# Designing an antibody Fv against a MoaD/ThiS family protein

The target was a MoaD/ThiS family protein from Actinomycetota: MNVRVRVPTQLRDLVAGASVIEVSVGSASDRVTTVATVLDALATQHPALERRIREEQGQTRPHVNVFVGSDNVRDRDGPATPVHASEELSIIPAVSGG

The starting Fv, numbered sequentially along each chain, was: VH: DVQLQESGPSLVKPSQTLSLTCSVTGDSVSSNHWSWIRKFPGNRLEYMGYVFSSGLTTYNPSLKSRISITRDTSKNQYYLDLNSVTTEDTATYYCANYYGTYWGQGTLVTVSA VL: DIVLTQSPATLSVTPGNSVSLSCRASQSVIDDLHWYQQKSHESPRLLIKFANELLSGIPSRFSGSGSGTDFTLSINSVETEDFGMYFCQQAFSWPLTFGGGTKLEIK

The two are predicted to dock like this:
């Protein structure tokens, strides 16, 4: 299963300039996963990007939002939020100066 | 506060499996990301691999299929198994969280006939 | 694998003096370069993340600088508790790798 992850402009240097990357999770027959599983796979495939998303306790940084489609996962099940194969996961920094 | 403690044998014979335990307190082993790191004689450090809260594992290619990292949530422990050891696997072994902010004290394992 | 070359291998200093430790990466790691201290008979301790972000509880005499391939750990007015090994570590690309270390010792 491949999950599309949209990378914000500020972080694209960490993934060779790509605006969207493909993250492999589970087996090819899987059709759903979780945000946590995608972020764990990201830590293996793009460790630099993952370290900008999650902090020392394994939780998402306070000023980073993760969206599944149009839904902020903080308004859903957080890391347990389902991600279907047709959906896109988006990383959106919330900090305006920093 | 999170504390990590390595335990296991200090001496292993060549060709055997090195098996170590990391006991975790102050956090659930299933709620964080955990690694094994070793320090060779001469101060060279190596990331061996890790297990994530999801159960995903990643291993250093230098260890190929010799390494396995597993966990037991009921005991709040995670484990290192390193197969087919040689004297070159003699090192101090550390358990640590993935991000490097919590470390065990380290345990010296000598591989000798 | 990304190779991190630390220099000097050993640095002798009188307490009160300032020092700089170098780490050079074989390819750009942007700012995914982190510094650890390891004193005798202790575990490694993370000092600085992302080249220049000092961890909570680390004395302000420690600082980091650099980006890309060339990085520096600076210790202003070295104290006796600072002697030990210092390692840089990159988290830009798997496998994560450490430098060979610099030993900071009393002159």
């Amino acid at each position: 299963m491949n999950v599309r992850v949209r990378v914000p402009t500020q972080l694209r240097d960490l993934v060779a300039g790509a605006s969207v990357i493909e993250v492999s999770v589970g087996s090819a027959s899987d059709r759903v996963t979780t945000v946590a599983t995608v972020l764990d796979a990201l830590a293996t495939q793009h460790p630099a990007l993952e370290r900008r998303i999650r902090e020392e306790q394994g939780q998402t940084r306070p000023h980073v939002n993760v969206f599944v489609g149009s839904d902020n996962v903080r308004d859903r099940d957080g890391p347990a939020t389902p991600v279907h194969a047709s959906e896109e996961l988006s990383i959106i920094p919330a900090v305006s100066g920093g | 506060d999170v504390q990590l403690q390595e335990s296991g044998p200090s001496l292993v014979k060549p060709s055997q499996t090195l098996s170590l335990t990391c006991s975790v307190t102050g956090d659930s082993v299933s709620s964080n990301h955990w690694s094994w790191i070793r320090k060779f004689p001469g101060n060279r450090l190596e990331y061996m691999g890790y297990v994530f809260s999801s159960g995903l594992t990643t291993y250093n290619p230098s260890l190929k299929s010799r390494i396995s990292i597993t966990r037991d949530t009921s005991k709040n422990q995670y484990y290192l198994d390193l197969n087919s050891v040689t004297t070159e696997d003699t090192a101090t072994y550390y358990c640590a969280n993935y991000y490097g902010t919590y470390w065990g004290q380290g345990t010296l394992v000598t591989v000798s006939a | 694998d990304i190779v991190l070359t630390q220099s000097p291998a050993t640095l002798s200093v009188t307490p009160g003096n300032s020092v700089s430790l170098s780490c050079r990466a074989s390819q750009s790691v942007i700012d995914d370069l982190h510094w650890y201290q390891q004193k005798s008979h202790e575990s490694p301790r993370l000092l600085i993340k992302f080249a220049n972000e000092l961890l909570s509880g680390i004395p302000s005499r420690f600082s980091g600088s650099g980006s890309g391939t060339d990085f520096t750990l600076s210790i202003n007015s070295v104290e006796t508790e600072d002697f030990g090994m210092y390692f840089c570590q990159q988290a830009f690309s798997w496998p994560l790798t450490f430098g060979g270390g610099t030993k900071l010792e009393i002159k």

Every structure and binding outcome here was computed, with no experimental measurement behind it.

## The light chain around target L14 and A48

Step 1 made light D31E and light A91L in the starting design, which served as the first template. The pair ranked far lower. Light D31 had formed a salt bridge with target R52, while light A91 lay against target R51 and shared a backbone hydrogen bond with target A48. Leucine may have crowded that close approach, or the longer glutamate may have misplaced the charge, but the variant had no reliable pose to inspect.

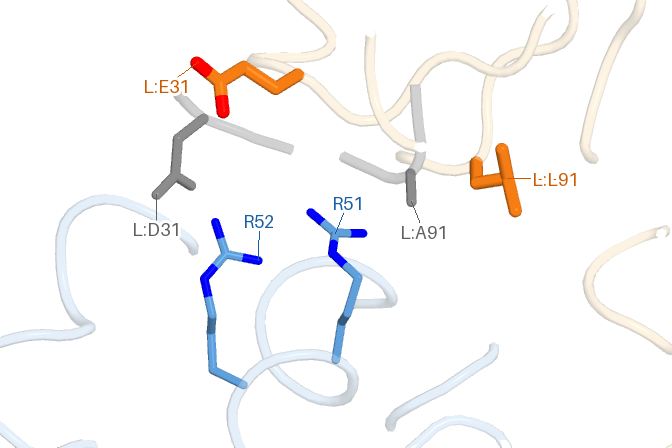
Light A91L and D31E are shown with old side chains in gray, new ones in orange, and target R51 and R52 in blue. These views use one predicted model apiece and draw its polar contacts as dashes; the description keeps to bonds found in a majority of the models.

Step 2, light I30F, was predicted to bind much worse. The isoleucine had rested on target D13 and L14. Phenylalanine is also hydrophobic, but larger and flatter, and the lack of a dependable pose suggested that this template did not accommodate it.

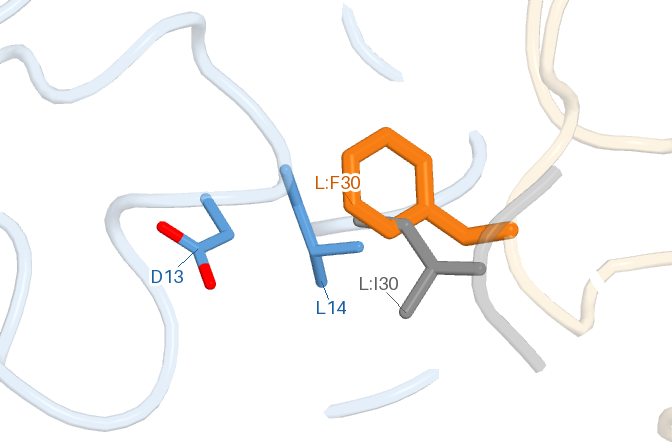
Light I30F is shown with target D13 and L14.

## Heavy CDR3 and the surrounding loops

With heavy Y99N and light E53D in step 3, predicted affinity was far lower. Heavy Y99 had hydrogen-bonded to target E50 and lain across E50, E56 and G58, a span that asparagine would struggle to cover. Light E53 had only grazed target R52, so the lost ring was the likelier cause, although it was not tested alone.

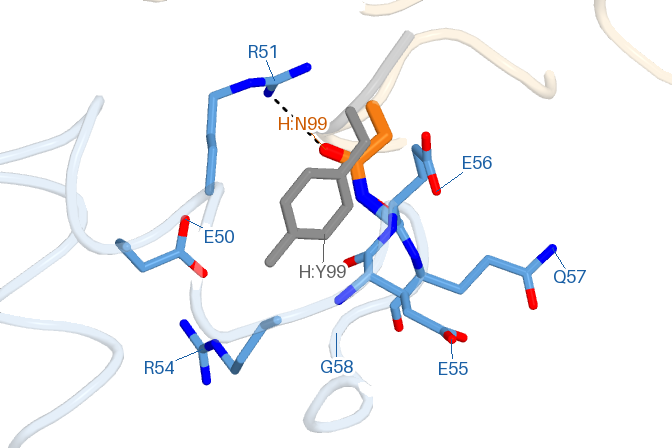
Heavy Y99N appears among target residues including E50, E56 and G58.

Step 4 combined heavy F52L and Y99M with light D31T and D32K, and predicted binding was sharply reduced. The heavy substitutions removed the rings facing target D40 and A43 and the target E50 region. The light ones removed the acid paired with target R52 and put a lysine beside target A48, close to the target's arginines. Either poorer packing or charge repulsion could have contributed.

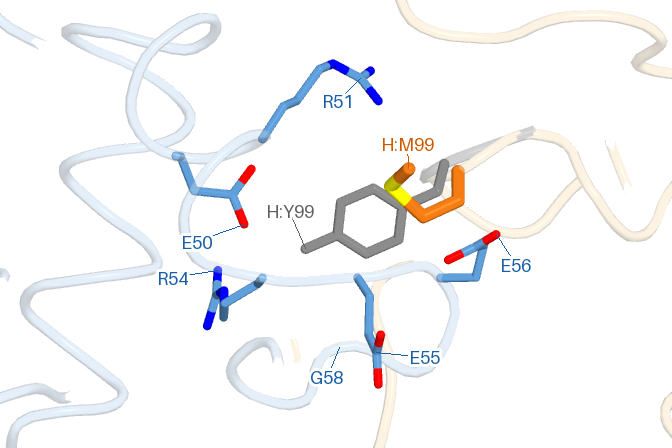
Heavy Y99M is overlaid on the template's pose near target E50, E56 and G58.

Light L96Y, in step 5, was predicted to be very harmful. The leucine in light CDR3 had only brushed target P47 and R51. Tyrosine reaches farther, but the variant could not be placed with confidence, and the old contacts did not explain why. The starting design remained the template.

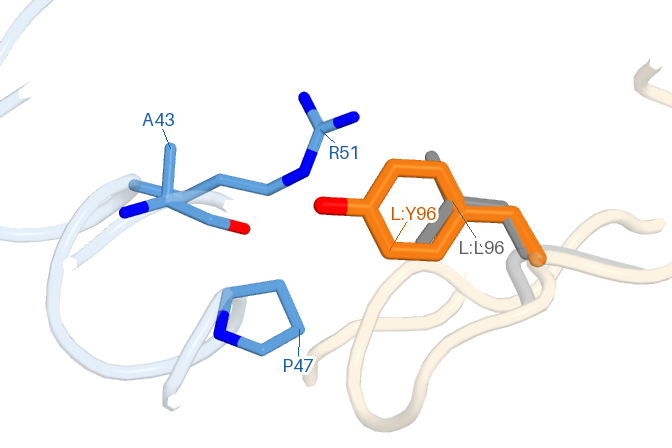
Light L96Y is overlaid on the template's pose with target A43, P47 and R51.

## The heavy chain against target D40, E50 and E56

Step 6 introduced heavy L56F, Y98R and T101H with light D32N. This design ranked higher and became the template. Heavy Y98 had made only glancing contacts, whereas R98 formed a salt bridge with target E50, despite the nearby positive charge of target R54. Heavy H101 kept the threonine's contact with target E56 and added a hydrogen bond to it. Heavy F56 covered target D40 and A41 as leucine had, and light N32 stayed against target A48.

The surroundings shifted too. Heavy Y99 gained contact with target R51, and light W94 with target T44. Hydrogen bonds were lost from heavy T58, N97 and Y99 to target T44, the E56 backbone and E50, respectively. Better pairing with the target's glutamates was a plausible source of the gain, but no substitution was isolated.

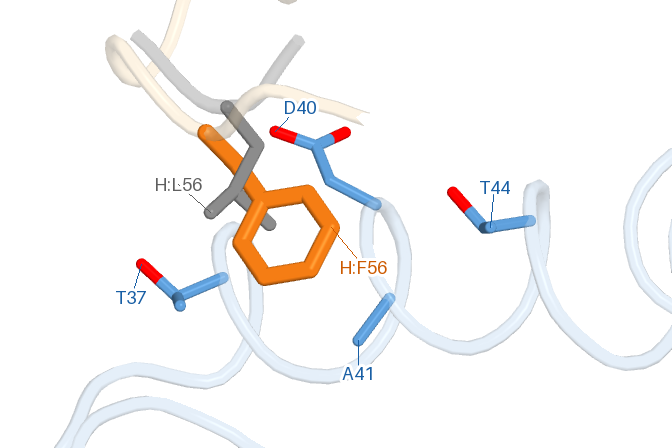
Heavy L56F is shown with target T37, D40, A41 and T44.

Step 7 paired heavy R98D with light F50E and was predicted to bind far worse. Aspartate replaced the salt bridge partner of target E50 with a like charge. Light F50, in CDR2, had leaned on target R51. A glutamate there could in principle pair with that arginine, but it gave up the ring's broad surface, and no convincing pose emerged.

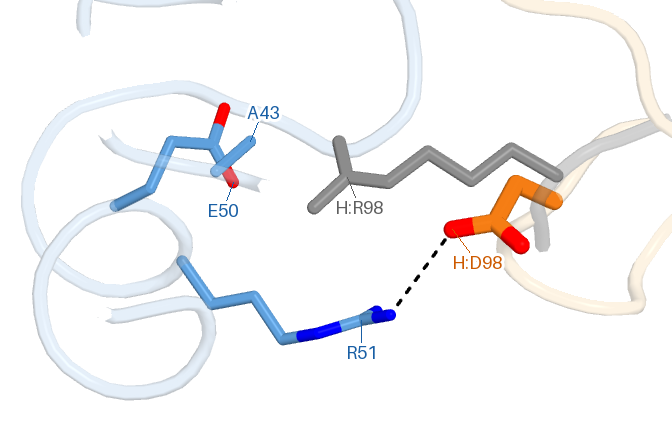
Heavy R98D appears beside target A43, E50 and R51.

In step 8, heavy R98A and Y99F joined light K49S and F92L, and predicted affinity was much lower. Alanine and serine could not maintain the salt bridges from heavy R98 to target E50 and from light K49, a framework residue, to target E56. Those losses probably mattered, though heavy Y99 also lost its hydroxyl, and light F92 the ring that covered target L14 and A48.

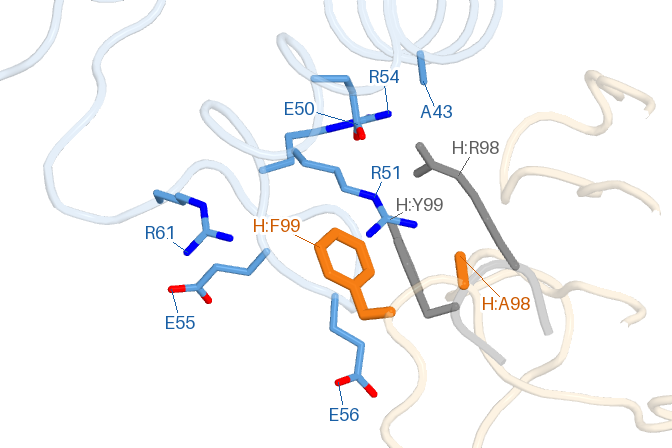
Heavy Y99F and R98A are shown with target residues including E50, R51 and E56.

Step 9 tried heavy F52Y, S54T and R98K with light A91L. It ranked far below the template. The heavy substitutions were conservative, yet each altered a contact: a hydroxyl on the ring facing target D40 and A43, a methyl beside the hydrogen bond to target D40, and a shorter cation for target E50. Light A91 now only skimmed target P47 and A48. Leucine there had also featured in step 1, which made it suspect without establishing blame.

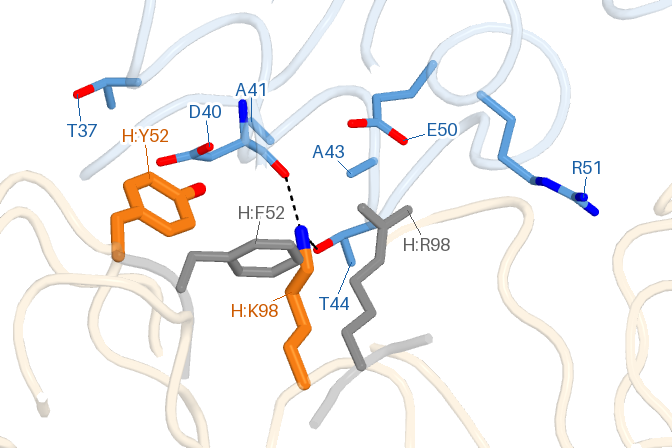
Heavy F52Y and R98K appear with target residues including D40, A43 and E50.

Step 10 comprised heavy F52Y, S54Q and F56N plus light F92I, and predicted binding was greatly reduced. Heavy CDR2 had met target D40 with the rings of F52 and F56 and a hydrogen bond from S54. A long glutamine and a small, polar asparagine may have disrupted that fit, while the light isoleucine offered target L14 and A48 less surface than phenylalanine had.

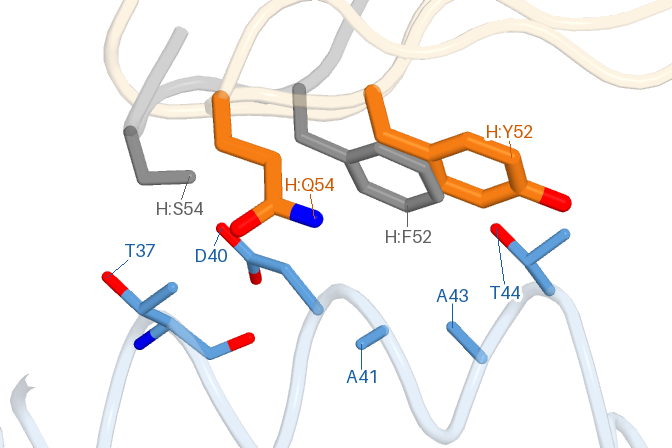
Heavy F52Y and S54Q are shown with target T37, D40, A41, A43 and T44.

## Light CDR1 and CDR3 at target L14 and P47

Step 11 applied light I30F to the template from step 6. Predicted binding was improved, and the substitution was kept. Here the isoleucine had contacted only target L14, while phenylalanine reached both D13 and L14. Heavy Y99 also gained a hydrogen bond to the target E56 backbone and lost its contact with target R51. Since the same substitution had ranked far lower in step 2, the intervening changes may have seated the Fv in a way that suited the ring.

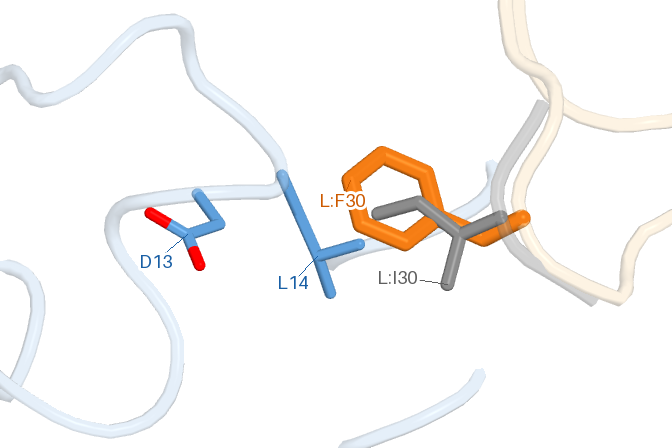
Light I30F appears next to target D13 and L14.

Light V29I and L96Y, made together in step 12, were predicted to be helpful and passed into the template. Light position 29 had no consistent target contact before or after. Light Y96 settled against target P47, which leucine had only grazed, while heavy Y99 lost its hydrogen bond to the target E56 backbone. Aromatic rings often sit well on proline, but L96Y had ranked far lower in step 5. Any benefit from it therefore seemed to depend on the earlier substitutions or on light V29I.

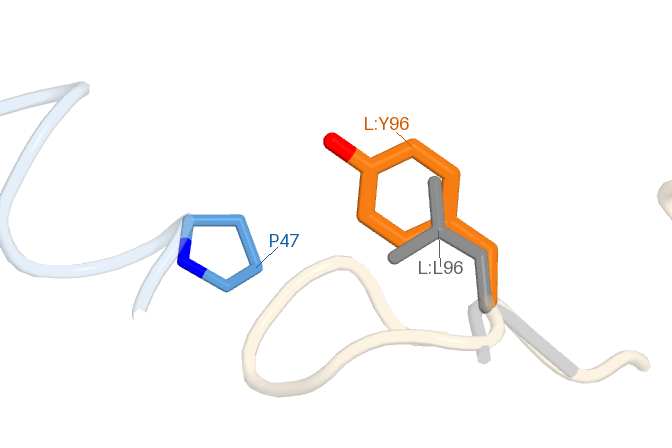
Light L96Y is shown with target P47.

## The CDR1 and CDR2 loops and their neighbours

Step 13, heavy N32Q with heavy F52W, ranked much lower. Heavy N32 had been at the fringe of target Q57, while heavy F52 sat directly on target D40 and A43. Tryptophan may have been too bulky for that helical surface, although the modelled complex was too uncertain to confirm this.

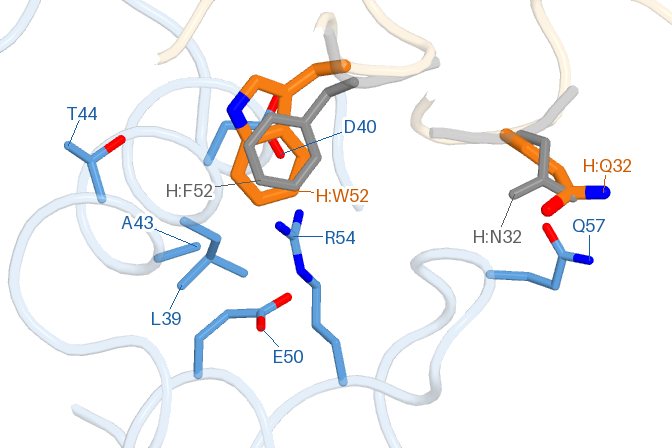
Heavy F52W and N32Q are overlaid on the template's pose with target residues including D40, A43 and Q57.

Step 14 made light F30Y, D31N, F50Y and S93L, a set predicted to be strongly harmful. Light D31 by then formed its salt bridge with target R51, and asparagine removed the charge. The tyrosines added hydroxyls, which can be costly to bury, to the rings facing target D13, L14 and R51. Light S93 had scarcely reached target P47. The individual effects could not be separated.

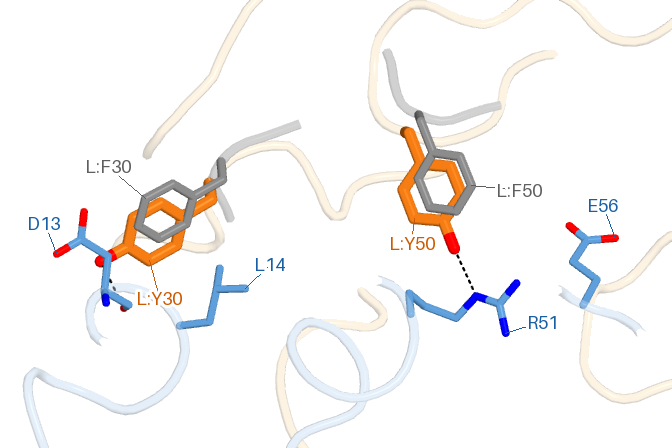
Light F30Y and F50Y appear with target D13, L14, R51 and E56.

After light F30I in step 15, predicted affinity was far lower. Removing the ring from target D13 and L14 was enough to leave the Fv without a reliable pose. This agreed with step 11 and supported a preference for phenylalanine in the later templates.

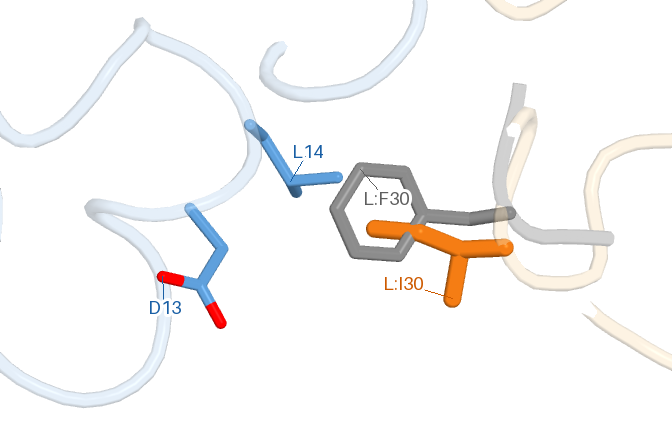
Light F30I is shown beside target D13 and L14.

Step 16 combined heavy Y50I, F56L, R98Q and Y99M, and the variant was predicted to bind much worse. Neutral glutamine could not preserve the salt bridge to target E50. Rings were also removed from heavy F56 on target D40 and A41, heavy Y99 on target E56, and heavy Y50 at the edge of target A43. The starting design had tolerated leucine at heavy 56, but that did not clear it in this setting.

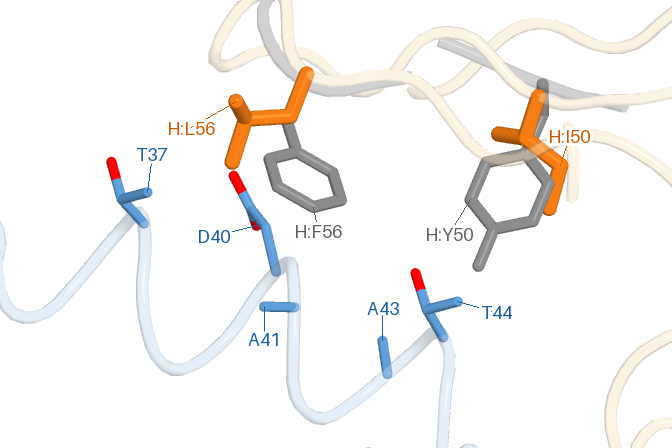
Heavy F56L and Y50I are overlaid on the template's pose near target D40, A41 and A43.

## The whole interface

The best design was the template from step 12, which ranked far higher than the start and had a confidently predicted interface. It carried heavy L56F, Y98R and T101H, along with light V29I, I30F, D32N and L96Y.

Its sequence was: VH: DVQLQESGPSLVKPSQTLSLTCSVTGDSVSSNHWSWIRKFPGNRLEYMGYVFSSGFTTYNPSLKSRISITRDTSKNQYYLDLNSVTTEDTATYYCANRYGHYWGQGTLVTVSA VL: DIVLTQSPATLSVTPGNSVSLSCRASQSIFDNLHWYQQKSHESPRLLIKFANELLSGIPSRFSGSGSGTDFTLSINSVETEDFGMYFCQQAFSWPYTFGGGTKLEIK

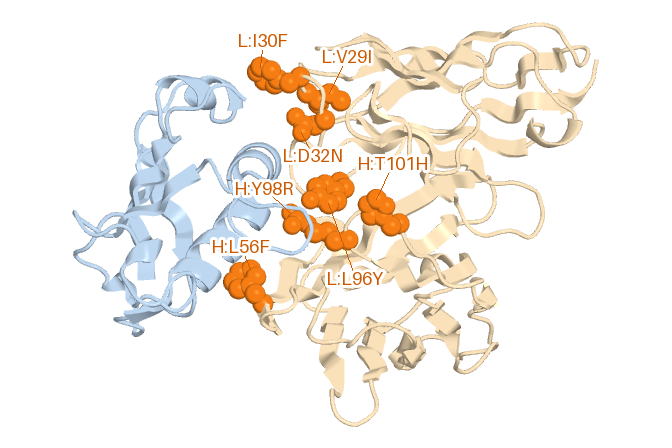
The whole complex is shown with the target in pale blue, the Fv in pale orange, and side chains that differ from the start as orange spheres.

The predictions favored cations and hydrogen-bond donors opposite the target's acids: heavy R98 at target E50, light K49 and heavy H101 at target E56, and the small heavy S54 at target D40. Heavy H33 also hydrogen-bonded to the target E56 backbone, and heavy T58 to target T44. Target R51 was met by an acid, an amide and a ring, from light D31, N32 and F50.

Elsewhere they favored aromatic surfaces. Heavy F52 and F56 lay along the target helix at D40, A41 and A43, and heavy Y99 rested on target E56. Light F30 and F92 together covered target D13, L14 and A48, and light Y96 met target P47.

They disfavored variants that removed the salt bridges, shrank or enlarged these rings, or put leucine at light 91, although most of that evidence came from combined substitutions. Light F30 and Y96 were favored only after other positions had changed, so a substitution that ranked lower in one template could still be worth testing in another.